# Editing a minibinder against methylenetetrahydrofolate reductase

The starting design is a 92-residue minibinder that sits along a strand and a helix of methylenetetrahydrofolate reductase from a Planctomycetota bacterium. All structures and binding effects here are computational predictions, with no experimental measurement behind them.

Target sequence: MFDPEALLRFLDEIGEIPIPVIAGIWPLASFRNATFLKNEVPGVVIPDAIMQRMEAAKTREDQLKTGIEIARESVERVRERVAGIQVSAPFGKVEIALGVIEG

Starting binder: GVSINVFFRKKDAERFLRDVVRFSNLTVGELDEDLYLVLQLRVGNRTIYASTEEQIEELLEELEAEGDPEDEDAIEALRAVLRFIRRRRRRR

Backbone model:
């Protein structure tokens, strides 16, 4: 999930249902990583604003920080509407996923 | 791969352990009063879950004792999660 507003609109459309929702969070590690996901992985939608934020970060360290910040923002946006989140570890780097929940 | 499941209410974490993971022990690992952890590891064809610090420690000890080279990434991930849990507890 890279567009929390789309998830929230979906939840509003289906109304109250007694099924717990777990939102998938995939932290972007770099602009190159975001570009790969957007262009090569079917079904992945990354809003232009997110792509612009990732591109604006100049160093790899800043790109990783930005990707984690974007993921944290998504969590805060949806946490009151979902039962939980599942944070994936890009490239097996569990520390990146832990950074999302460090909060 | 490694996925970290975090629930915002204890009952939702317990429901996940009961209905999805099918653990007999429903004790849930708590990071903070409103954050409940269930770690999910994918190793080969296996999916392994651990929630409490004790369960994560036991899983790490088991994998280290077996010494399977295929588990090395999972072992490193478990060590990182334990450091995170312990660091977070100290800041409380």
């Amino acid at each position: 999930m890279f567009d929390p507003e789309a998830l929230l609109r979906f939840l509003d459309e289906i109304g109250e249902i007694p099924i717990p929702v777990i939102a998938g969070i995939w932290p972007l590690a770099s602009f190159r990583n975001a570009t790969f996901l957007k262009n090569e992985v079917p079904g992945v939608v990354i809003p232009d604003a997110i792509m612009q934020r990732m591109e604006a970060a100049k160093t790899r360290e800043d790109q990783l920080k930005t990707g984690i910040e974007i993921a944290r923002e998504s969590v805060e946006r949806v946490r009151e509407r979902v039962a939980g989140i599942q944070v994936s570890a890009p490239f097996g780097k569990v520390e990146i996923a832990l950074g999302v929940i460090e909060g | 791969g490694v996925s970290i499941n975090v629930f915002f209410r204890k009952k939702d974490a317990e429901r996940f352990l009961r209905d999805v993971v099918r653990f007999s022990n429903l004790t849930v690992g708590e990071l903070d009063e409103d954050l409940y952890l269930v770690l999910q590891l994918r190793v080969g064809n296996r999916t392994i879950y651990a929630s409490t610090e004790e369960q994560i420690e036991e899983l790490l000890e088991e994998l280290e004792a077996e010494g399977d080279p295929e588990d090395e990434d999972a072992i490193e991930a478990l060590r990182a999660v334990l450091r995170f849990i312990r660091r977070r507890r100290r800041r409380r």

The binder's first strand pairs with the target's edge, V2, I4, V6 and F8 making backbone hydrogen bonds to target A89, V87, I85 and A83. Its first helix rests on target P20, I22 and A83. Its third helix covers the target helix from V94 to E102, with arginines forming salt bridges to target E95 and E102. Each trial edits the best binder so far, called the template.

## Trial 1: V6->A, F8->Y

What V6->A and F8->Y do, in the prediction, is leave binding about as it was. Binder A6 keeps the backbone bond to target I85 and still reaches I101. In the following loop, Y8 retains target R79 but gives up A83, G84 and I85. New contacts elsewhere, including a hydrogen bond from binder S3 to target S88, may compensate. The template stays.

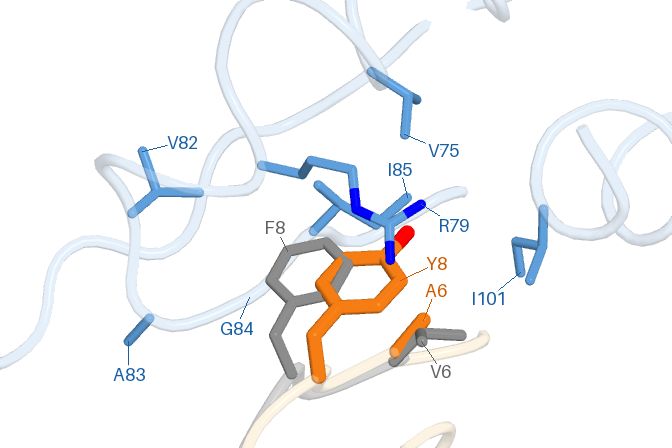
F8->Y and V6->A near target R79, A83, I85 and I101, with old side chains gray, new ones orange and target residues blue. Each close-up shows one of several predicted models, with close polar atoms joined by dashes; a bond that most other predictions lack is treated as absent in the text.

## Trial 2: F7->Y, L31->Q

F7->Y and L31->Q in the binder are expected to lower affinity. On the first strand, Y7 meets target I22 as phenylalanine did, while loop residue 31 loses its faint touch on target I101. Binder F16 also leaves target I22. Both edits add polarity near hydrophobic surface, a possible cost, and neither is kept.

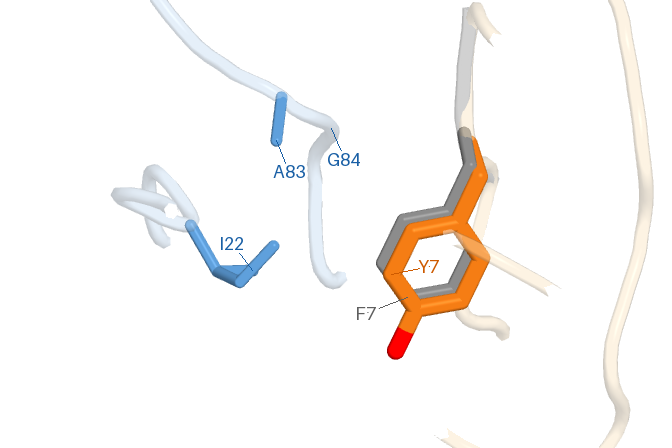
F7->Y beside target I22, A83 and G84.

## Trial 3: V2->L, S3->N, I4->K, F7->R

For V2->L, S3->N, I4->K and F7->R, note a large predicted loss of affinity. The variant has no reliable placement on the target. Binder I4 lay against target V94, A97 and L98, and binder F7 against target I22. Burying charges there is a plausible cause, although the four strand edits cannot be separated. All are discarded.

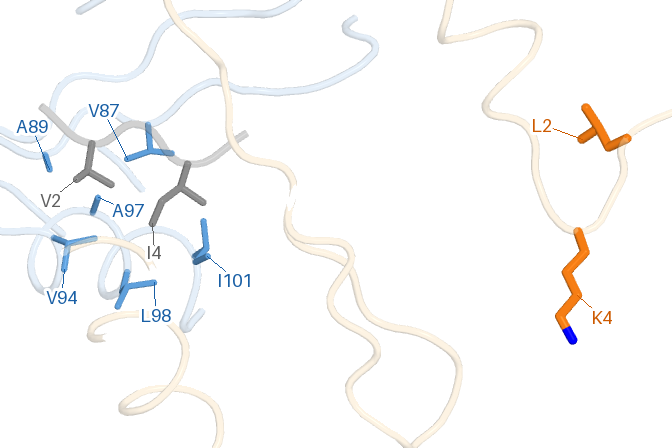
I4->K and V2->L, laid onto the template's pose, near target V87, A89, V94 and L98.

## Trial 4: N5->F, L39->V

What N5->F and L39->V do is boost predicted binding. Binder N5 hydrogen-bonded to target Q86; F5 gives up that bond but lies across both Q86 and I22. A broad ring plausibly covers this partly hydrophobic surface better than a small amide. Binder residue 39, on the second strand, stays off the target, though an indirect contribution is possible. Both edits enter the template.

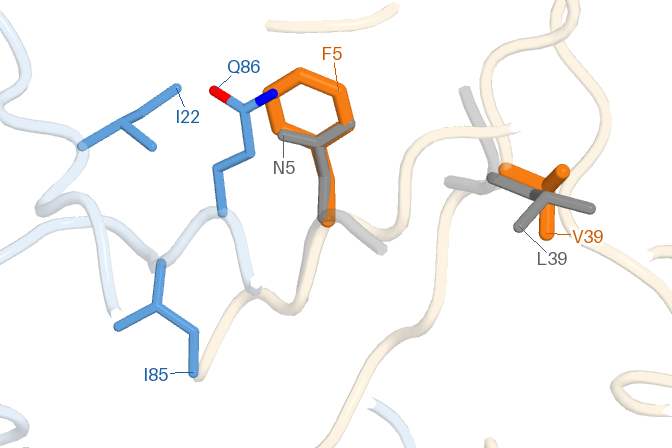
N5->F and L39->V with target I22, I85 and Q86.

## Trial 5: F5->K, R9->K, D12->A, R91->K

F5->K, R9->K, D12->A and R91->K in the binder are expected to weaken binding. K5 restores a hydrogen bond to target Q86 but leaves I22. The shorter lysines at 9 and 91 lose the arginines' links to the target's V82 backbone and E102 side chain, and binder A12 only grazes target A83. Any of these losses could matter, and the template stands.

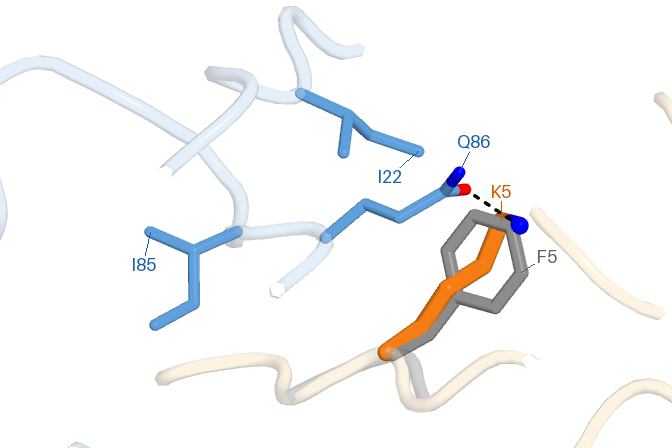
F5->K beside target I22, I85 and Q86.

## Trial 6: R15->F, A77->I

With R15->F and A77->I, note a fall in predicted affinity. On the binder's first helix, F15 still rests on target P20 but cannot donate arginine's hydrogen bond to the P18 backbone. On the third, I77 meets target V94 as alanine did. Binder R9 also loses its bond to target V82, so the added bulk apparently fails to repay the lost polar contacts. Neither edit is kept.

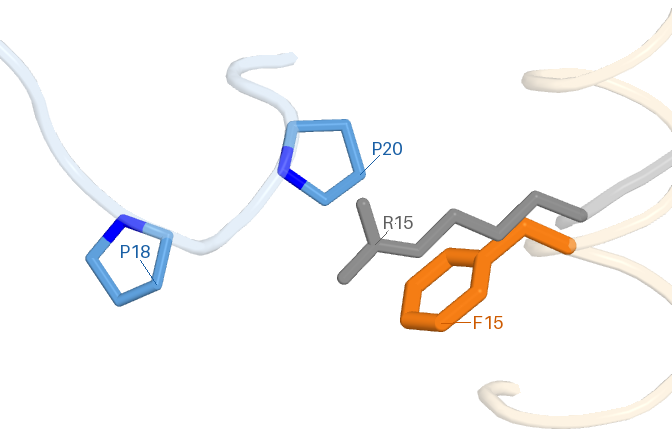
R15->F beside target P18 and P20.

## Trial 7: F8->Q, D12->G, L31->I, R88->A

What F8->Q, D12->G, L31->I and R88->A do is sharply reduce predicted binding, leaving the pose uncertain. Binder F8 had nestled among target V75, R79, G84 and I85, and glutamine is a poor substitute for its ring. Glycine may also loosen the binder helix beside target A83. Residues 31 and 88 of the binder had both approached target I101. No single cause is isolated, and the set is dropped.

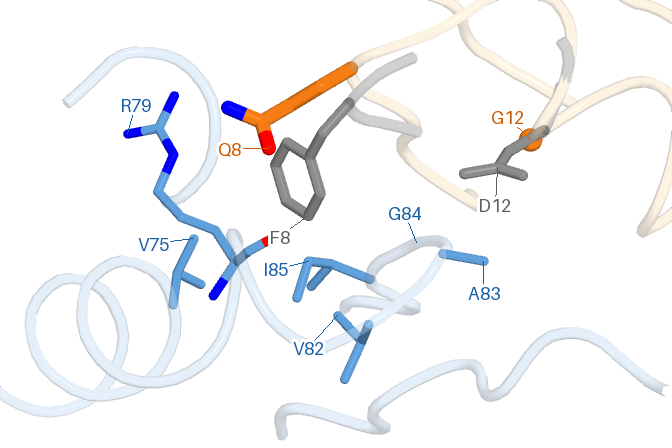
F8->Q and D12->G near target V75, R79, A83 and I85.

## Trial 8: F5->I, R18->E, S51->V, V81->I

F5->I, R18->E, S51->V and V81->I in the binder are expected to lower affinity. I5 still contacts target I22 and Q86, and I81 on the third helix settles against target V94 and L98. Binder residues 18 and 51 stay clear of the target. The contacts offer little explanation, although binder V6 and F7 lose packing along the target strand and binder R15 loses its bond to target P18. The template stays.

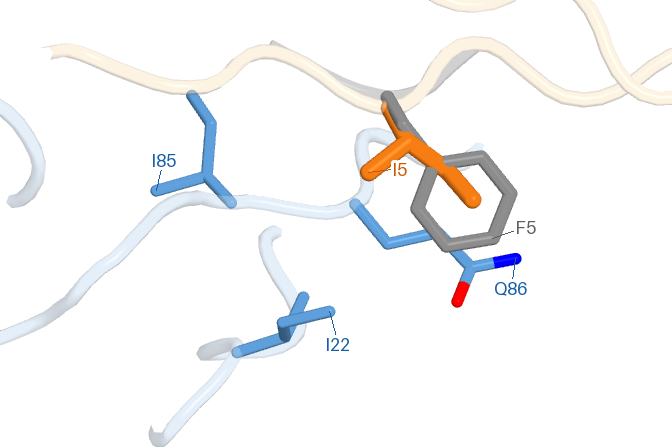
F5->I with target I22, I85 and Q86.

## Trial 9: F5->A, R9->E, N25->G, L37->I

For F5->A, R9->E, N25->G and L37->I, note a steep drop in predicted affinity. Binder A5 touches target Q86 but no longer reaches I22. Binder E9 cannot donate the hydrogen bond that arginine gave the target's V82 backbone. These losses are the likelier causes, since binder residues 25 and 37 make no lasting target contact. The edits are discarded.

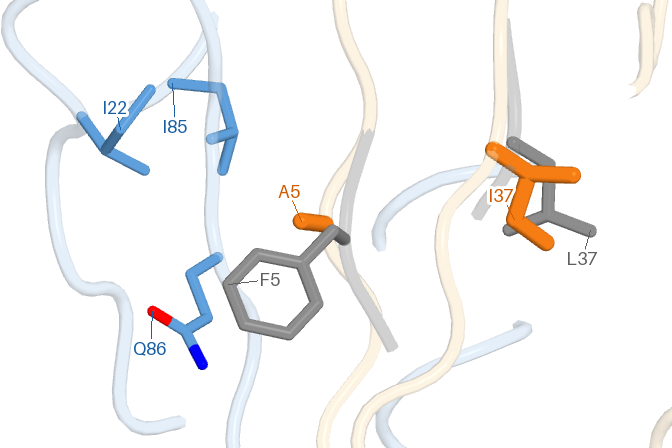
F5->A and L37->I with target I22, I85 and Q86.

## Trial 10: S3->G, F8->L, D12->N, F84->Y

What S3->G, F8->L, D12->N and F84->Y do is greatly reduce predicted binding, and no dependable pose emerges. The binder again loses its ring at 8 and its aspartate beside target A83. Glycine may destabilize the pairing strand, and binder Y84 adds a hydroxyl where phenylalanine covered target L98, I101 and E102. The blame cannot be divided, and the template stands.

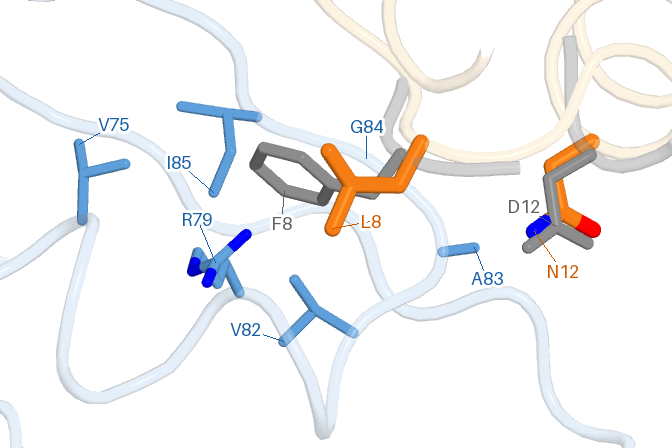
F8->L and D12->N near target V75, R79, A83 and I85.

## Trial 11: F5->R, R9->D

F5->R and R9->D in the binder are expected to lower affinity greatly. R5 hydrogen-bonds to target Q86 but abandons I22, while D9 loses the bond to target V82. Binder residues 6 to 8 also shed packing contacts. As with lysine, a bond to Q86 appears insufficient to offset such losses. Neither edit is kept.

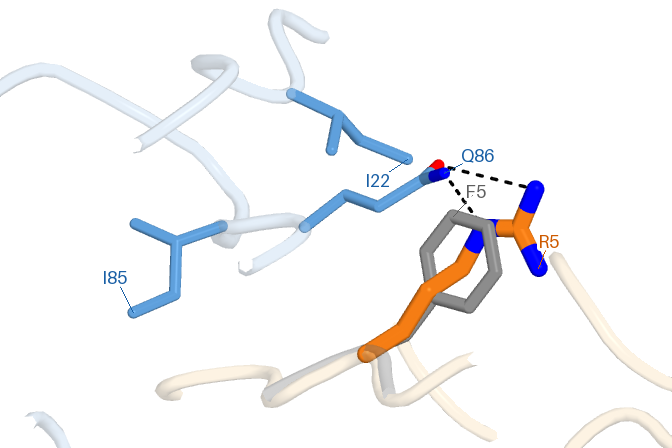
F5->R beside target I22, I85 and Q86.

## Trial 12: F5->D, F7->L

With F5->D and F7->L, note a large fall in predicted affinity. Binder D5 bonds to target Q86 but leaves I22, and binder L7 only brushes I22. Binder R9 is unedited this time, which suggests that uncovering target I22 is costly in itself. The template stays.

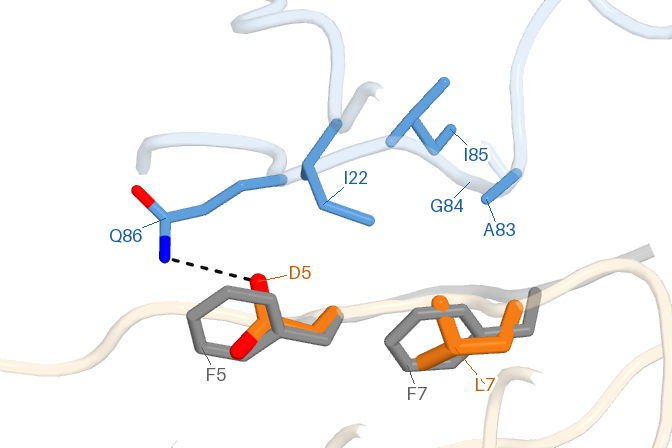
F5->D and F7->L with target I22, G84 and Q86.

## Trial 13: S3->L, I4->L, V6->I, R88->W

What S3->L, I4->L, V6->I and R88->W do is leave predicted binding roughly unchanged. Binder L4 and I6 preserve the strand pairing, and L4 adds target A97 and L98 to its contacts. Binder L3 only skims target Q86, and W88 loses arginine's hydrogen bonds to the backbone of target I101 and E102. Gains and losses may cancel, and the template is retained.

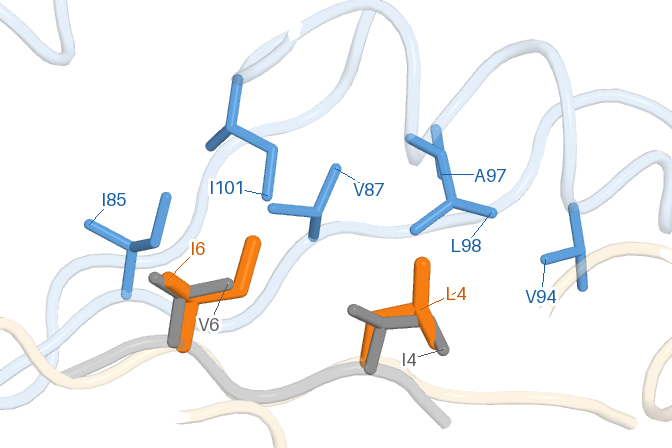
I4->L and V6->I among target I85, V87, V94, L98 and I101.

## Trial 14: F5->Y, I56->L, R88->V, R90->A

F5->Y, I56->L, R88->V and R90->A in the binder are expected to leave affinity about intact. Y5 covers target I22 and Q86 as phenylalanine does, consistent with a preference for an aromatic ring. Binder V88 loses contact with the target at no evident cost, and binder residues 56 and 90 make none before or after. The template stays.

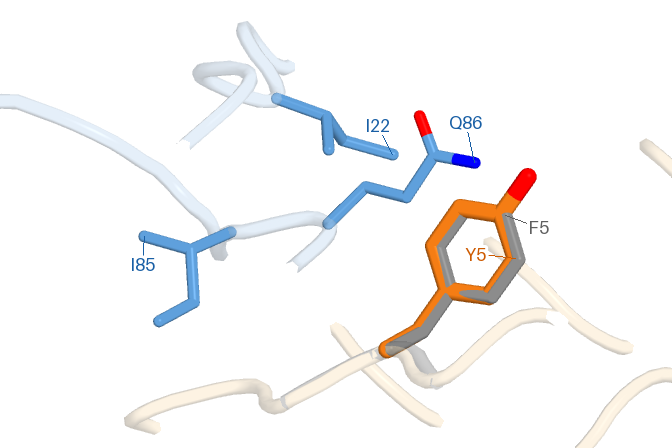
F5->Y with target I22, I85 and Q86.

## Trial 15: L35->R, L41->I, A80->I, V81->I

For L35->R, L41->I, A80->I and V81->I, note a rise in predicted affinity. On the binder's third helix, I80 adds target V94 to alanine's contact with E95, and I81 rests firmly on target V94 and L98, which valine only brushed. Binder loop residue 35 exchanges a faint touch on target R79 for a hydrogen bond to the I101 backbone, while binder I41 stays off the interface.

Fuller packing between the helices plausibly helps, but V81->I also appears in the unfavorable trial 8, so the credit belongs to the set. All four edits enter the template.

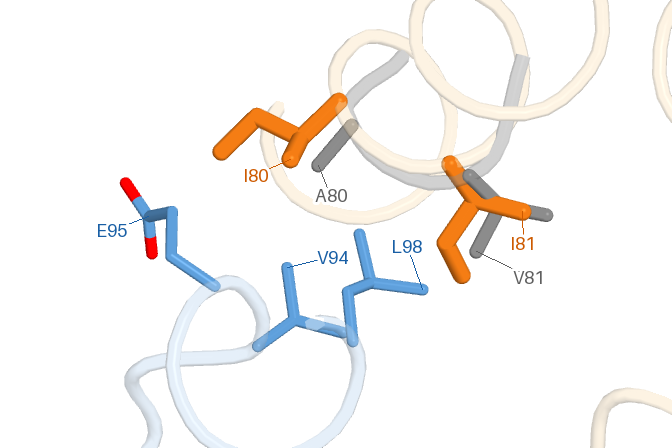
A80->I and V81->I against target V94, E95 and L98.

## Trial 16: V6->M, L31->F, A77->R, I80->V

What V6->M, L31->F, A77->R and I80->V do is reduce predicted binding. Binder M6 and V80 keep their predecessors' partners, binder F31 now presses on target I101, and binder R77 adds a hydrogen bond to the target's G92 backbone. These contacts do not explain the decline, though crowding around I101 is conceivable. The template stands.

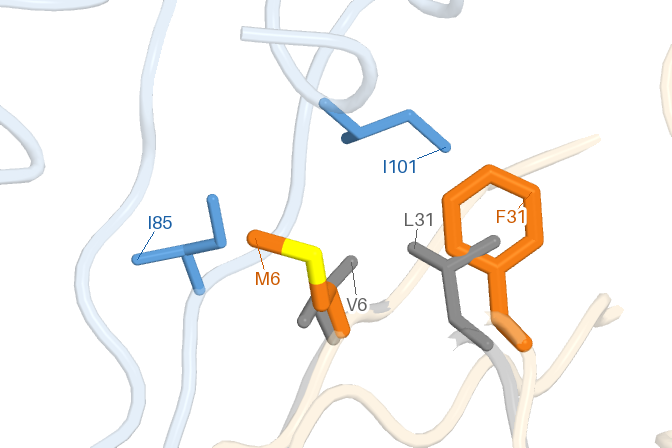
V6->M and L31->F near target I85 and I101.

## Trial 17: D73->E, R88->L

D73->E and R88->L in the binder are expected to leave affinity essentially intact. Residue 73 remains off the target. Binder L88 loses the hydrogen bond to the backbone of target E102, while binder R87 gains a salt bridge to that glutamate, perhaps compensating. The template is retained.

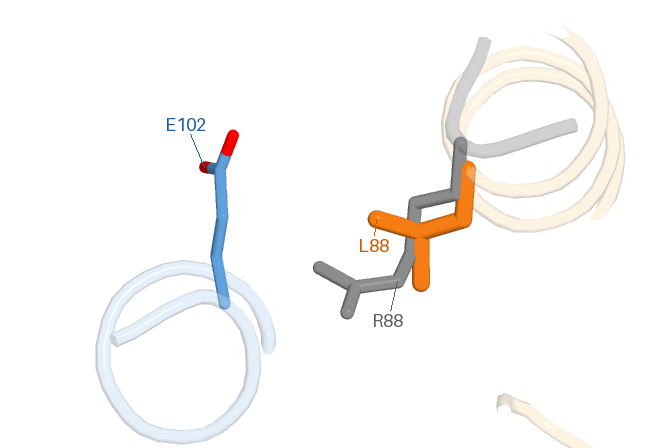
R88->L beside target E102.

## The design with N5->F, L35->R, L39->V, L41->I, A80->I and V81->I

The best design overall comes from trial 15 and includes the edits of trial 4. Its interface is modelled with confidence, and its predicted binding is far better than that of the starting design.

Final binder: GVSIFVFFRKKDAERFLRDVVRFSNLTVGELDEDRYLVVQIRVGNRTIYASTEEQIEELLEELEAEGDPEDEDAIEALRIILRFIRRRRRRR

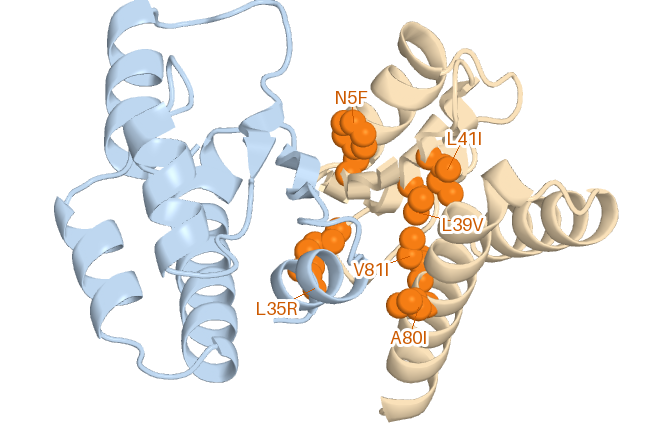
The whole final complex, with the target pale blue, the binder pale orange and side chains that differ from the start as orange spheres.

## What the target asks of a binder

The predictions favor a binder strand paired with target A83 to V87, with aliphatic side chains at binder positions 4 and 6 facing target L98 and I101. They favor an aromatic ring at binder 5 across target I22 and Q86, phenylalanine at 7 against I22, and a ring at 8 by target R79. Binder R9, D12 and R15 are worth retaining near the target's loops, although their effects are never isolated.

Against the target helix, the favored binder combination is I80, I81 and F84 covering target V94 and L98, with binder R35 bonding to the target's I101 backbone. Binder position 88 tolerates several replacements.

The predictions argue against charges at binder 4, 5 or 7, against small or aliphatic residues at 5, and against removing the ring at 8. Above all, they disfavor giving up coverage of target I22 for a hydrogen bond to Q86.